# Nanobody design against the ribonuclease P protein

The target is the ribonuclease P protein component from Bacillota.

Target sequence: MKKAYRIKKADEFTEIIKNRQFYKSKGIILYVRKRKEDIPRVGITVKKKIGNAVVRNKVKRQVRMMVQEIYSFEEDFDSILLIREDYLENDYKNNKNNLERIVKQVRIKK

Starting nanobody, numbered sequentially along the chain: EVQLVESGGGVVQPGGSLRLSCAASGFDVDDDFSYWYRQAAGIERELIASIIDDGTIGYVDSVKGRFTISRDNSENTMYLQMNSLRAEDTGLYYCASYIISVSGNSFSQAEYWGQGTLVTVSS

Co-folded model of the target and the binder:
Amino acid sequence: MKKAYRIKKADEFTEIIKNRQFYKSKGIILYVRKRKEDIPRVGITVKKKIGNAVVRNKVKRQVRMMVQEIYSFEEDFDSILLIREDYLENDYKNNKNNLERIVKQVRIKK
Amino acid sequence: EVQLVESGGGVVQPGGSLRLSCAASGFDVDDDFSYWYRQAAGIERELIASIIDDGTIGYVDSVKGRFTISRDNSENTMYLQMNSLRAEDTGLYYCASYIISVSGNSFSQAEYWGQGTLVTVSS
């Protein structure tokens, strides 16, 4: 995922999470808001209970790969992907399928 | 069960420094989103600094370069180091955390606040 699409500021994370529009699946919660810039922004946060720093970094890399495969980067919403502990109960393919399903459910109010 | 307790406020001269602490219980400061807010008399609370689970930090422009947010995960405590204090920094300082809890089928999210610690900058 290119750096231009990554959320880099803590207040951006907070604003999206506090918007409270979210979609749940096993392992992944997707928070969204109406896109604020010309391109969609994507952030990833991994709950500490999933594992140690090595595990969490591996999970982040996997999720960035899923985002690259699923997003067109023309979406009308910004995203925070919260990865919870039961993510590890599925393999990569199942987690990717779950993410793709919930991304396709997103509807932004005008 | 979630508690946030601020400390370290006091009276200081302009140009001085203070270090605020926010001791947390009931959650891990490095697993959720945490903030410092301040409230001057007659003004709404304003966000001044934030730190999220991966250590990404944000500041409002009025405190950039003067204030530093940090945390000590072993003590489950968040800090705000305030340098070059000005009269307009006077106010009640709060720590707050936005906590997302997932347990089995349960999912909840809530914001928690401390009681505040007073900072007075006067000559």

All structures and effects on binding described here come from computational prediction, and none from laboratory measurement.

## Salt bridges and the helix face

Round 1 tries D32L in CDR1, and my guess, going by the prediction, is that it greatly weakens binding. In the starting design, binder Asp32 forms a salt bridge with target Lys47. With leucine, the model cannot place the nanobody reliably. The cause could be the lost charge or a greasy side chain in a polar spot, and this round cannot separate the two. The starting design remains the current lead.

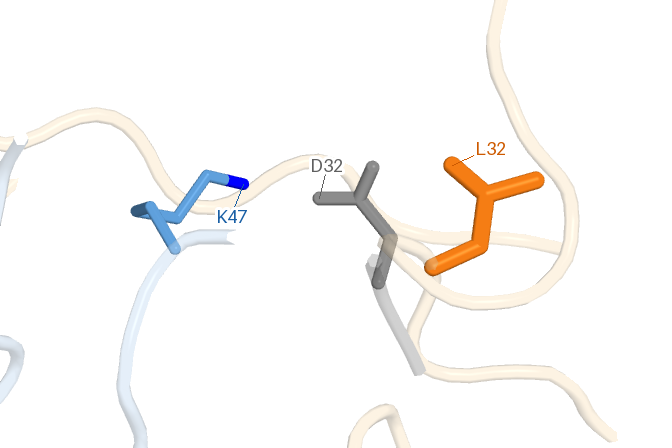
D32L is laid onto the earlier design's pose near target Lys47, with the old side chain gray, the new one orange and the target blue. The close-ups each come from a single predicted structure, whose polar contacts are dashed; the text follows the consensus of the predictions, so the two can differ.

Round 2 makes I52E in CDR2, and predicted binding worsens sharply. Binder Ile52 rests against Ala10 and Phe13 on a target helix, while the glutamate variant has no dependable docking position. A charged group probably suits this nonpolar patch poorly, so Ile52 stays.

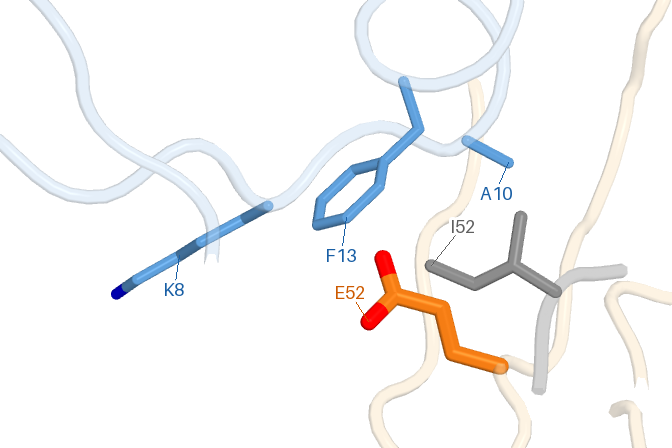
I52E is shown with target Lys8, Ala10 and Phe13.

Round 3 tests E111W in CDR3: predicted affinity is diminished versus the current lead. Binder Glu111 pairs with target Lys18, a salt bridge that tryptophan cannot make. Its loss is a plausible cause, although the variant's placement is too uncertain to inspect. Glu111 is kept.

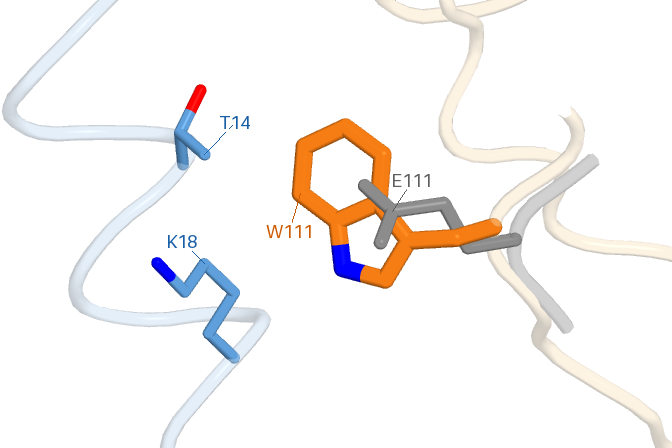
E111W is shown with target Thr14 and Lys18.

Introduced together in round 4, D32N and Y98F give an improved predicted affinity. Binder Asn32 only grazes target Lys47, giving up the salt bridge. In CDR3, Phe98 lies against target Ile17, Lys18 and Arg20 as the tyrosine did, but without the hydrogen bond to Arg20.

Neither mutation can take the credit from this round alone. The salt bridge at position 32 does appear dispensable here, which suggests that leucine's problem is more than lost charge. The double mutant becomes the current lead.

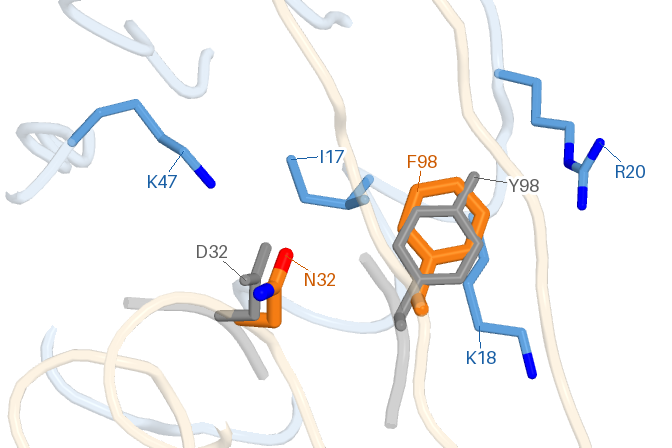
Y98F and D32N are shown with target Ile17, Lys18, Arg20 and Lys47.

## The lysine cluster and the patch around target Ile17

As a result of D30W in round 5, predicted affinity increases. Binder Asp30 lies against target Lys48 and forms a salt bridge with it, whereas Trp30 leans on target Lys49. An indole ring can cover a lysine's hydrocarbon stem, which may contribute.

Other contacts shift too. Binder Asp31 gains packing and a salt bridge with target Lys49 while losing its hydrogen bond to the backbone of target Lys48, and binder Ser50 gains a hydrogen bond to target Thr14. D30W is carried forward.

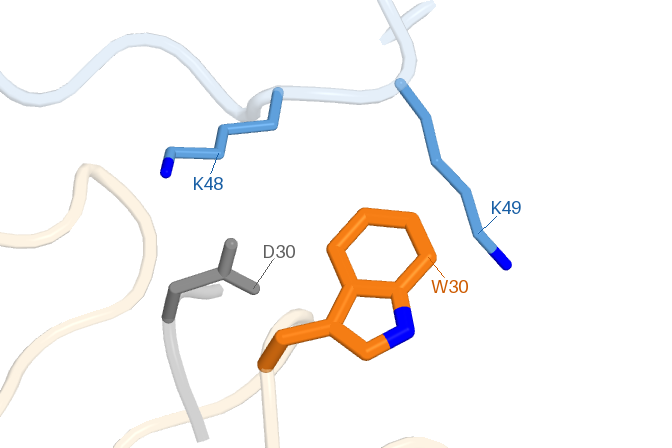
D30W is shown with target Lys48 and Lys49.

Round 6 restores the original tyrosine with F98Y, and the expectation is much weaker binding. Binder Phe98 touches target Ile17, Lys18 and Arg20. Tyr98 recovers the hydrogen bond to Arg20 but packs only against Ile17. Binder Phe33, Leu47 and Ser50 also lose their packing against target Leu82, Asp11 and Ala10, respectively.

The hydroxyl seems to gain its hydrogen bond at the expense of the wider fit. This single reversal shows that the model prefers phenylalanine here, and Phe98 stays.

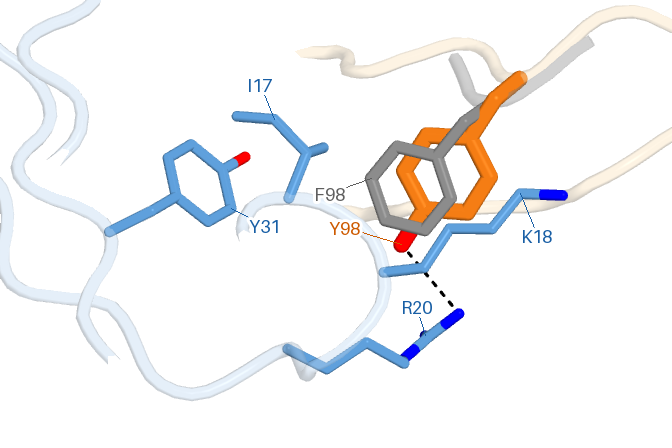
F98Y is shown with target Ile17, Lys18, Arg20 and Tyr31.

Modelled binding with F98I, in round 7, worsens. Binder Ile98 still meets target Ile17 and Lys18 but no longer reaches Arg20. Changes elsewhere are mixed: binder Asp54 gains a salt bridge with target Lys60, for instance, while binder Tyr35 comes away from target Lys18. A short, branched side chain probably covers this patch less well than a flat ring. The current lead is unchanged.

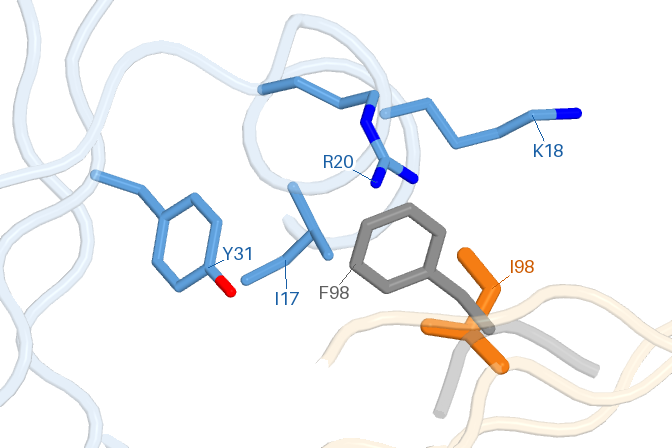
F98I is shown with target Ile17, Lys18, Arg20 and Tyr31.

Round 8 tests W30L: computed affinity falls below that of the current lead. Binder Trp30 rests on target Lys49, but Leu30 makes no lasting contact with the target. A backbone hydrogen bond from binder Gln109 to target Arg20 also disappears. Hydrophobicity alone seems insufficient at position 30, where the ring's reach may matter. Trp30 is retained.

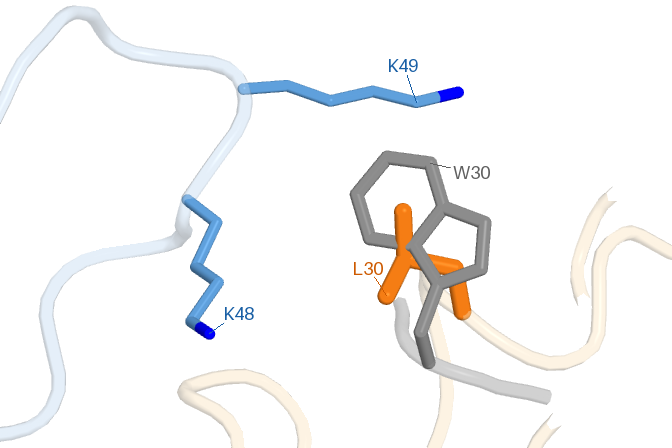
W30L is shown with target Lys48 and Lys49.

## CDR2 and CDR3 against the target's strands

Introduced into the binder in round 9, I100Y severely compromises predicted affinity. Binder Ile100 sits against Tyr31 on a target strand, and with tyrosine in its place no convincing complex emerges. The larger, more polar side chain may not fit there, though this is only an inference. Ile100 stays.

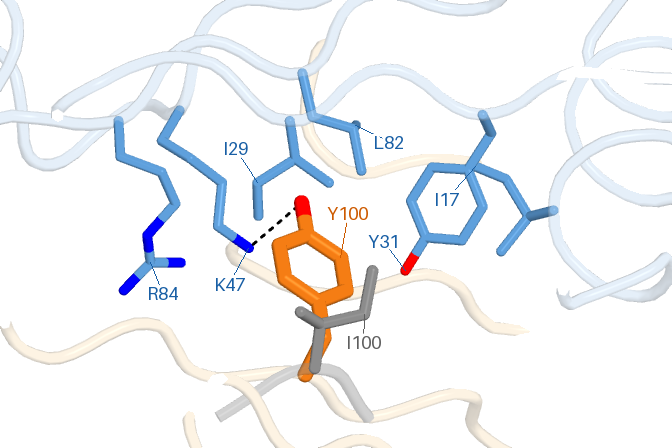
I100Y is shown with target Ile17, Ile29, Tyr31, Lys47, Leu82 and Arg84.

As a result of D53F and Q109S in round 10, predicted affinity decreases steeply. In CDR2, Phe53 trades the aspartate's hydrogen bond to target Thr45 for packing against target Thr45, Val46, Lys47 and Leu82. In CDR3, Gln109 lies against target Arg20 and Phe22 and hydrogen bonds with target Arg20 and Tyr31, while Ser109 manages only a hydrogen bond to Arg20.

Binder Tyr35 and Ser50 also lose contacts with the target helix. The thinner network at position 109, the bulk at position 53 or both could be responsible. Neither mutation is kept.

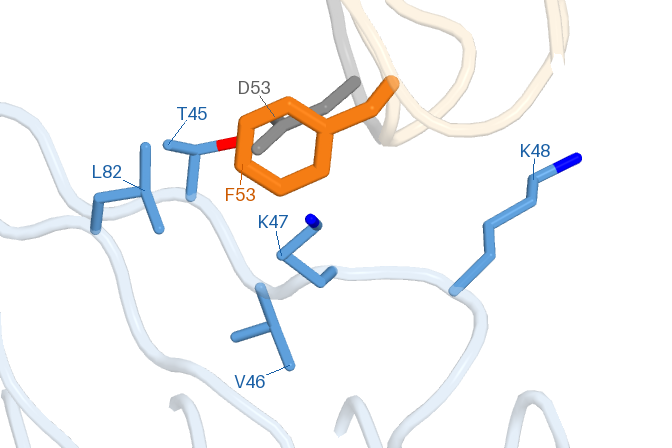
D53F is shown with target Thr45, Val46, Lys47, Lys48 and Leu82.

Round 11 combines Y35D and I100W, and my reading of the prediction is that they weaken binding greatly. In the current lead, binder Tyr35 covers target Thr14 and Lys18, and binder Ile100 meets target Tyr31. The variant cannot be docked with any certainty. Extra bulk at position 100 would be consistent with round 9, but removing the ring at position 35 may matter as much. Both mutations are dropped.

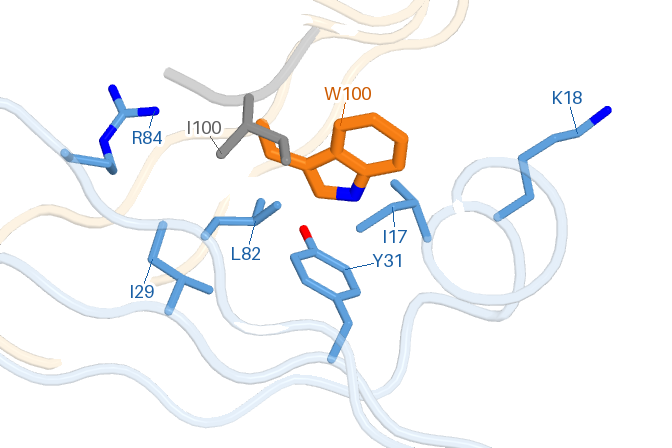
I100W is laid onto the earlier design's pose among target Ile17, Lys18, Ile29, Tyr31, Leu82 and Arg84.

Predicted binding with D53P, in round 12, improves. Binder Pro53 gives up the aspartate's hydrogen bond to target Thr45 and settles against target Lys47 and Leu82. Neighbouring binder Asp54 now hydrogen bonds to Thr45 in place of packing against it.

Compact nonpolar contact, perhaps helped by a stiffer loop, appears to outweigh the loss of binder Phe33's packing against target Leu82 and binder Tyr37's hydrogen bond to target Lys18. D53P joins the current lead.

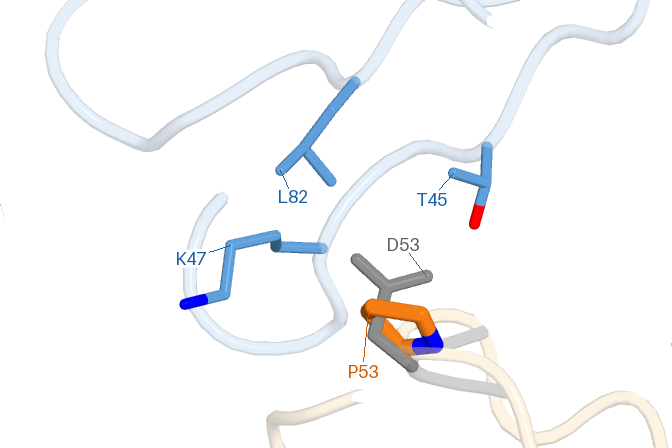
D53P is shown with target Thr45, Lys47 and Leu82.

Round 13 tests F107Y in CDR3: predicted affinity is far below that of the current lead. Binder Phe107 lies against target Phe22 and Lys24. Tyr107 keeps Lys24, adds target Ile29 and hydrogen bonds to the backbone of target Ser25, but leaves Phe22. Binder Gln109 also loses a backbone hydrogen bond to target Arg20. As at position 98, a hydroxyl seems to draw the ring away from more valuable packing. Phe107 stays.

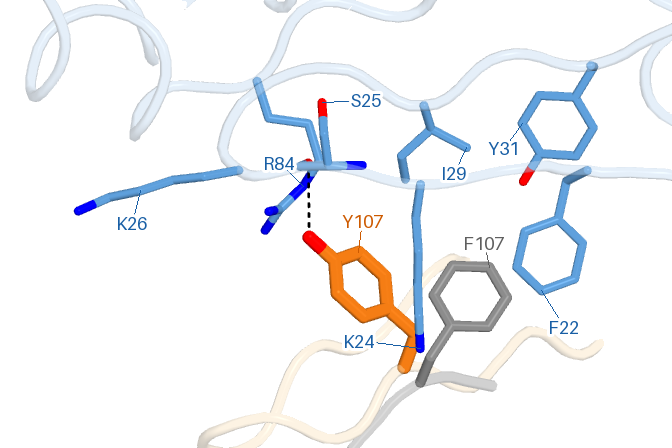
F107Y is shown with target residues including Phe22, Lys24, Ser25 and Ile29.

Introduced into CDR3 in round 14, V102I gives a reduced modelled affinity. Valine and isoleucine both rest against target Arg84, so the contacts do not explain the difference. Val102 is kept.

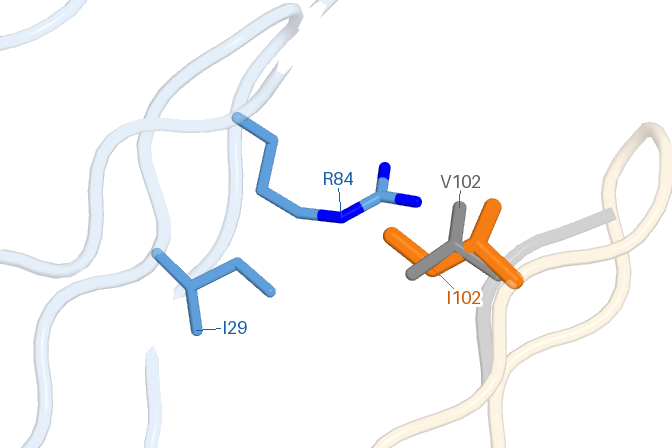
V102I is shown with target Ile29 and Arg84.

## Back to the helix face and the lysines

As a result of F98L in round 15, computed affinity drops sharply. In the current lead, binder Phe98 spans target Ile17, Lys18, Arg20 and Tyr31, while Leu98 reaches only Ile17. Binder Trp30 and Asp31 gain packing against the target's lysine cluster, but the salt bridge from Asp31 to target Lys49 is among the losses elsewhere. As with isoleucine, an aliphatic side chain seems unable to match the ring's coverage, and Phe98 remains.

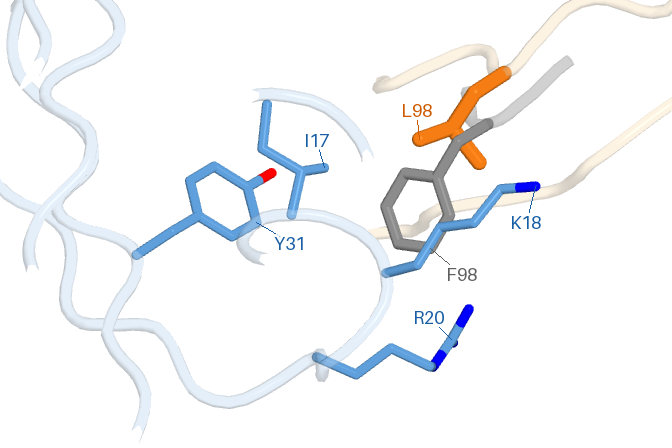
F98L is shown with target Ile17, Lys18, Arg20 and Tyr31.

Round 16 tries D31A, which is expected to leave binding about the same. Binder Asp31 forms salt bridges with target Lys47 and Lys49 and a backbone hydrogen bond to Lys47, but it also sits near the like charge of target Glu85. Ala31 only brushes Lys47, and binder Leu47 gains contact with target Thr14. Relief from repulsion may offset the lost attraction. The current lead keeps Asp31.

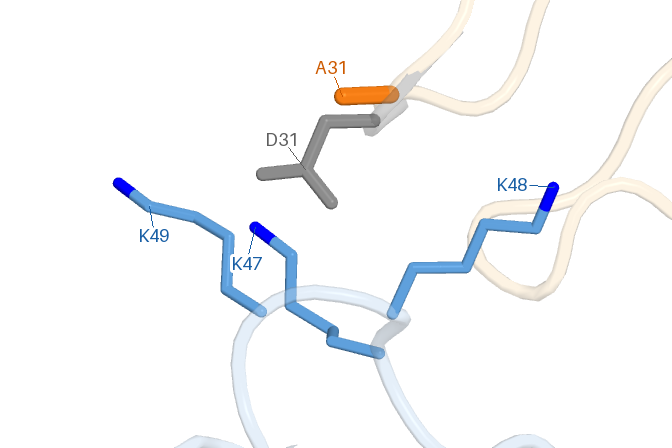
D31A is shown with target Lys47, Lys48 and Lys49.

Predicted binding with Y35R and D54I, in round 17, worsens greatly. In the current lead, binder Tyr35 lies on target Thr14 and Lys18, and binder Asp54 hydrogen bonds to target Thr45. The variant docks differently, with Arg35 bonding to the backbone of target Phe73 and Ile54 touching target Glu69. A positive charge near Lys18, the loss of a polar partner for Thr45 or both may disfavor the original arrangement. Neither mutation is carried forward.

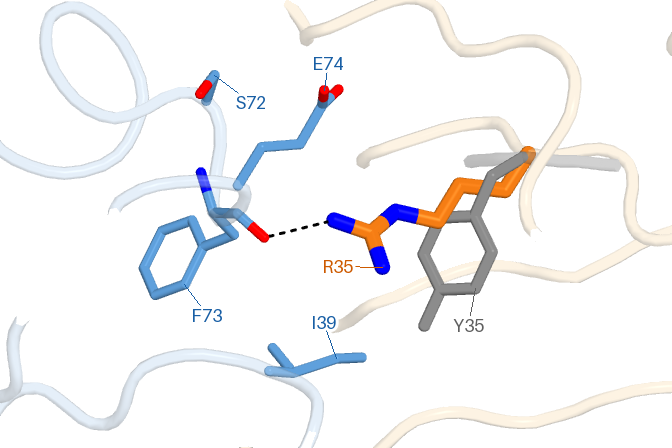
Y35R is shown with the old binder laid onto the new pose, near target Ile39, Ser72, Phe73 and Glu74.

Round 18 tests E111R: predicted affinity is heavily diminished versus the current lead. The salt bridge from binder Glu111 to target Lys18 is no longer possible, and the model finds no reliable binding position. Arginine probably adds repulsion to the lost attraction. Together with round 3, this points to a preference for negative charge here, and Glu111 stays.

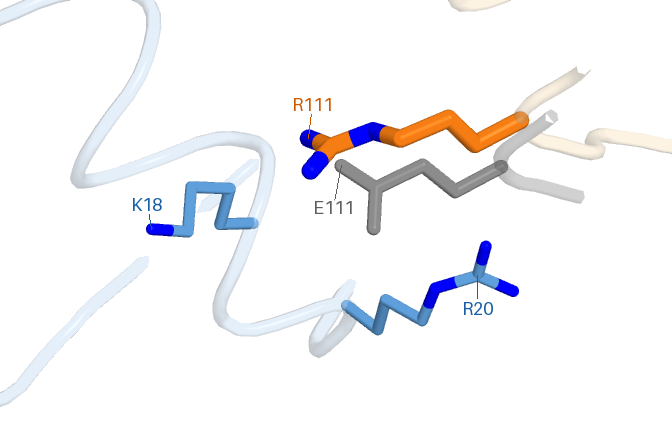
E111R is shown with target Lys18 and Arg20.

## The whole interface

The best design is the one from round 12, carrying D30W, D32N, D53P and Y98F. Its predicted binding is far better than that of the starting nanobody, and its interface is modelled with confidence.

Final sequence: EVQLVESGGGVVQPGGSLRLSCAASGFDVWDNFSYWYRQAAGIERELIASIIPDGTIGYVDSVKGRFTISRDNSENTMYLQMNSLRAEDTGLYYCASFIISVSGNSFSQAEYWGQGTLVTVSS

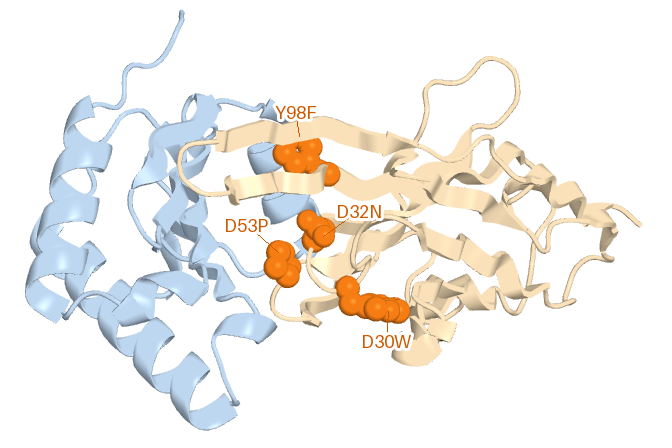
The final complex is shown with the target pale blue, the binder pale orange and the side chains that differ from the start as orange spheres.

The predictions favor closely fitted nonpolar side chains against the target's helix and strands. Phenylalanine is preferred at binder position 98, across target Ile17, Lys18, Arg20 and Tyr31, and at position 107, against target Phe22 and Lys24. Smaller residues suit the other packing sites: binder Ile52 on target Ala10 and Phe13, Pro53 on target Lys47 and Leu82, Ile100 on target Tyr31, and Val102 on target Arg84.

Among polar contacts, the clearest predicted preference is for binder Glu111 opposite target Lys18. Binder Tyr35, Asp54 and Gln109 also look worth keeping, although each is changed only alongside another mutation. CDR1 needs less negative charge than the nearby target lysines might suggest, tolerating alanine at position 31 and asparagine at 32. Tryptophan is favored at position 30, though it has no steady target contact in the final model.

The predictions argue against hydroxyls on the rings at binder positions 98 and 107, aliphatic replacements at 98, extra bulk at 100 or 102, glutamate at 52, leucine at 30 or 32, and removing or reversing the charge at 111. Where a new hydrogen bond comes at the cost of established ring packing, they favor keeping the packing.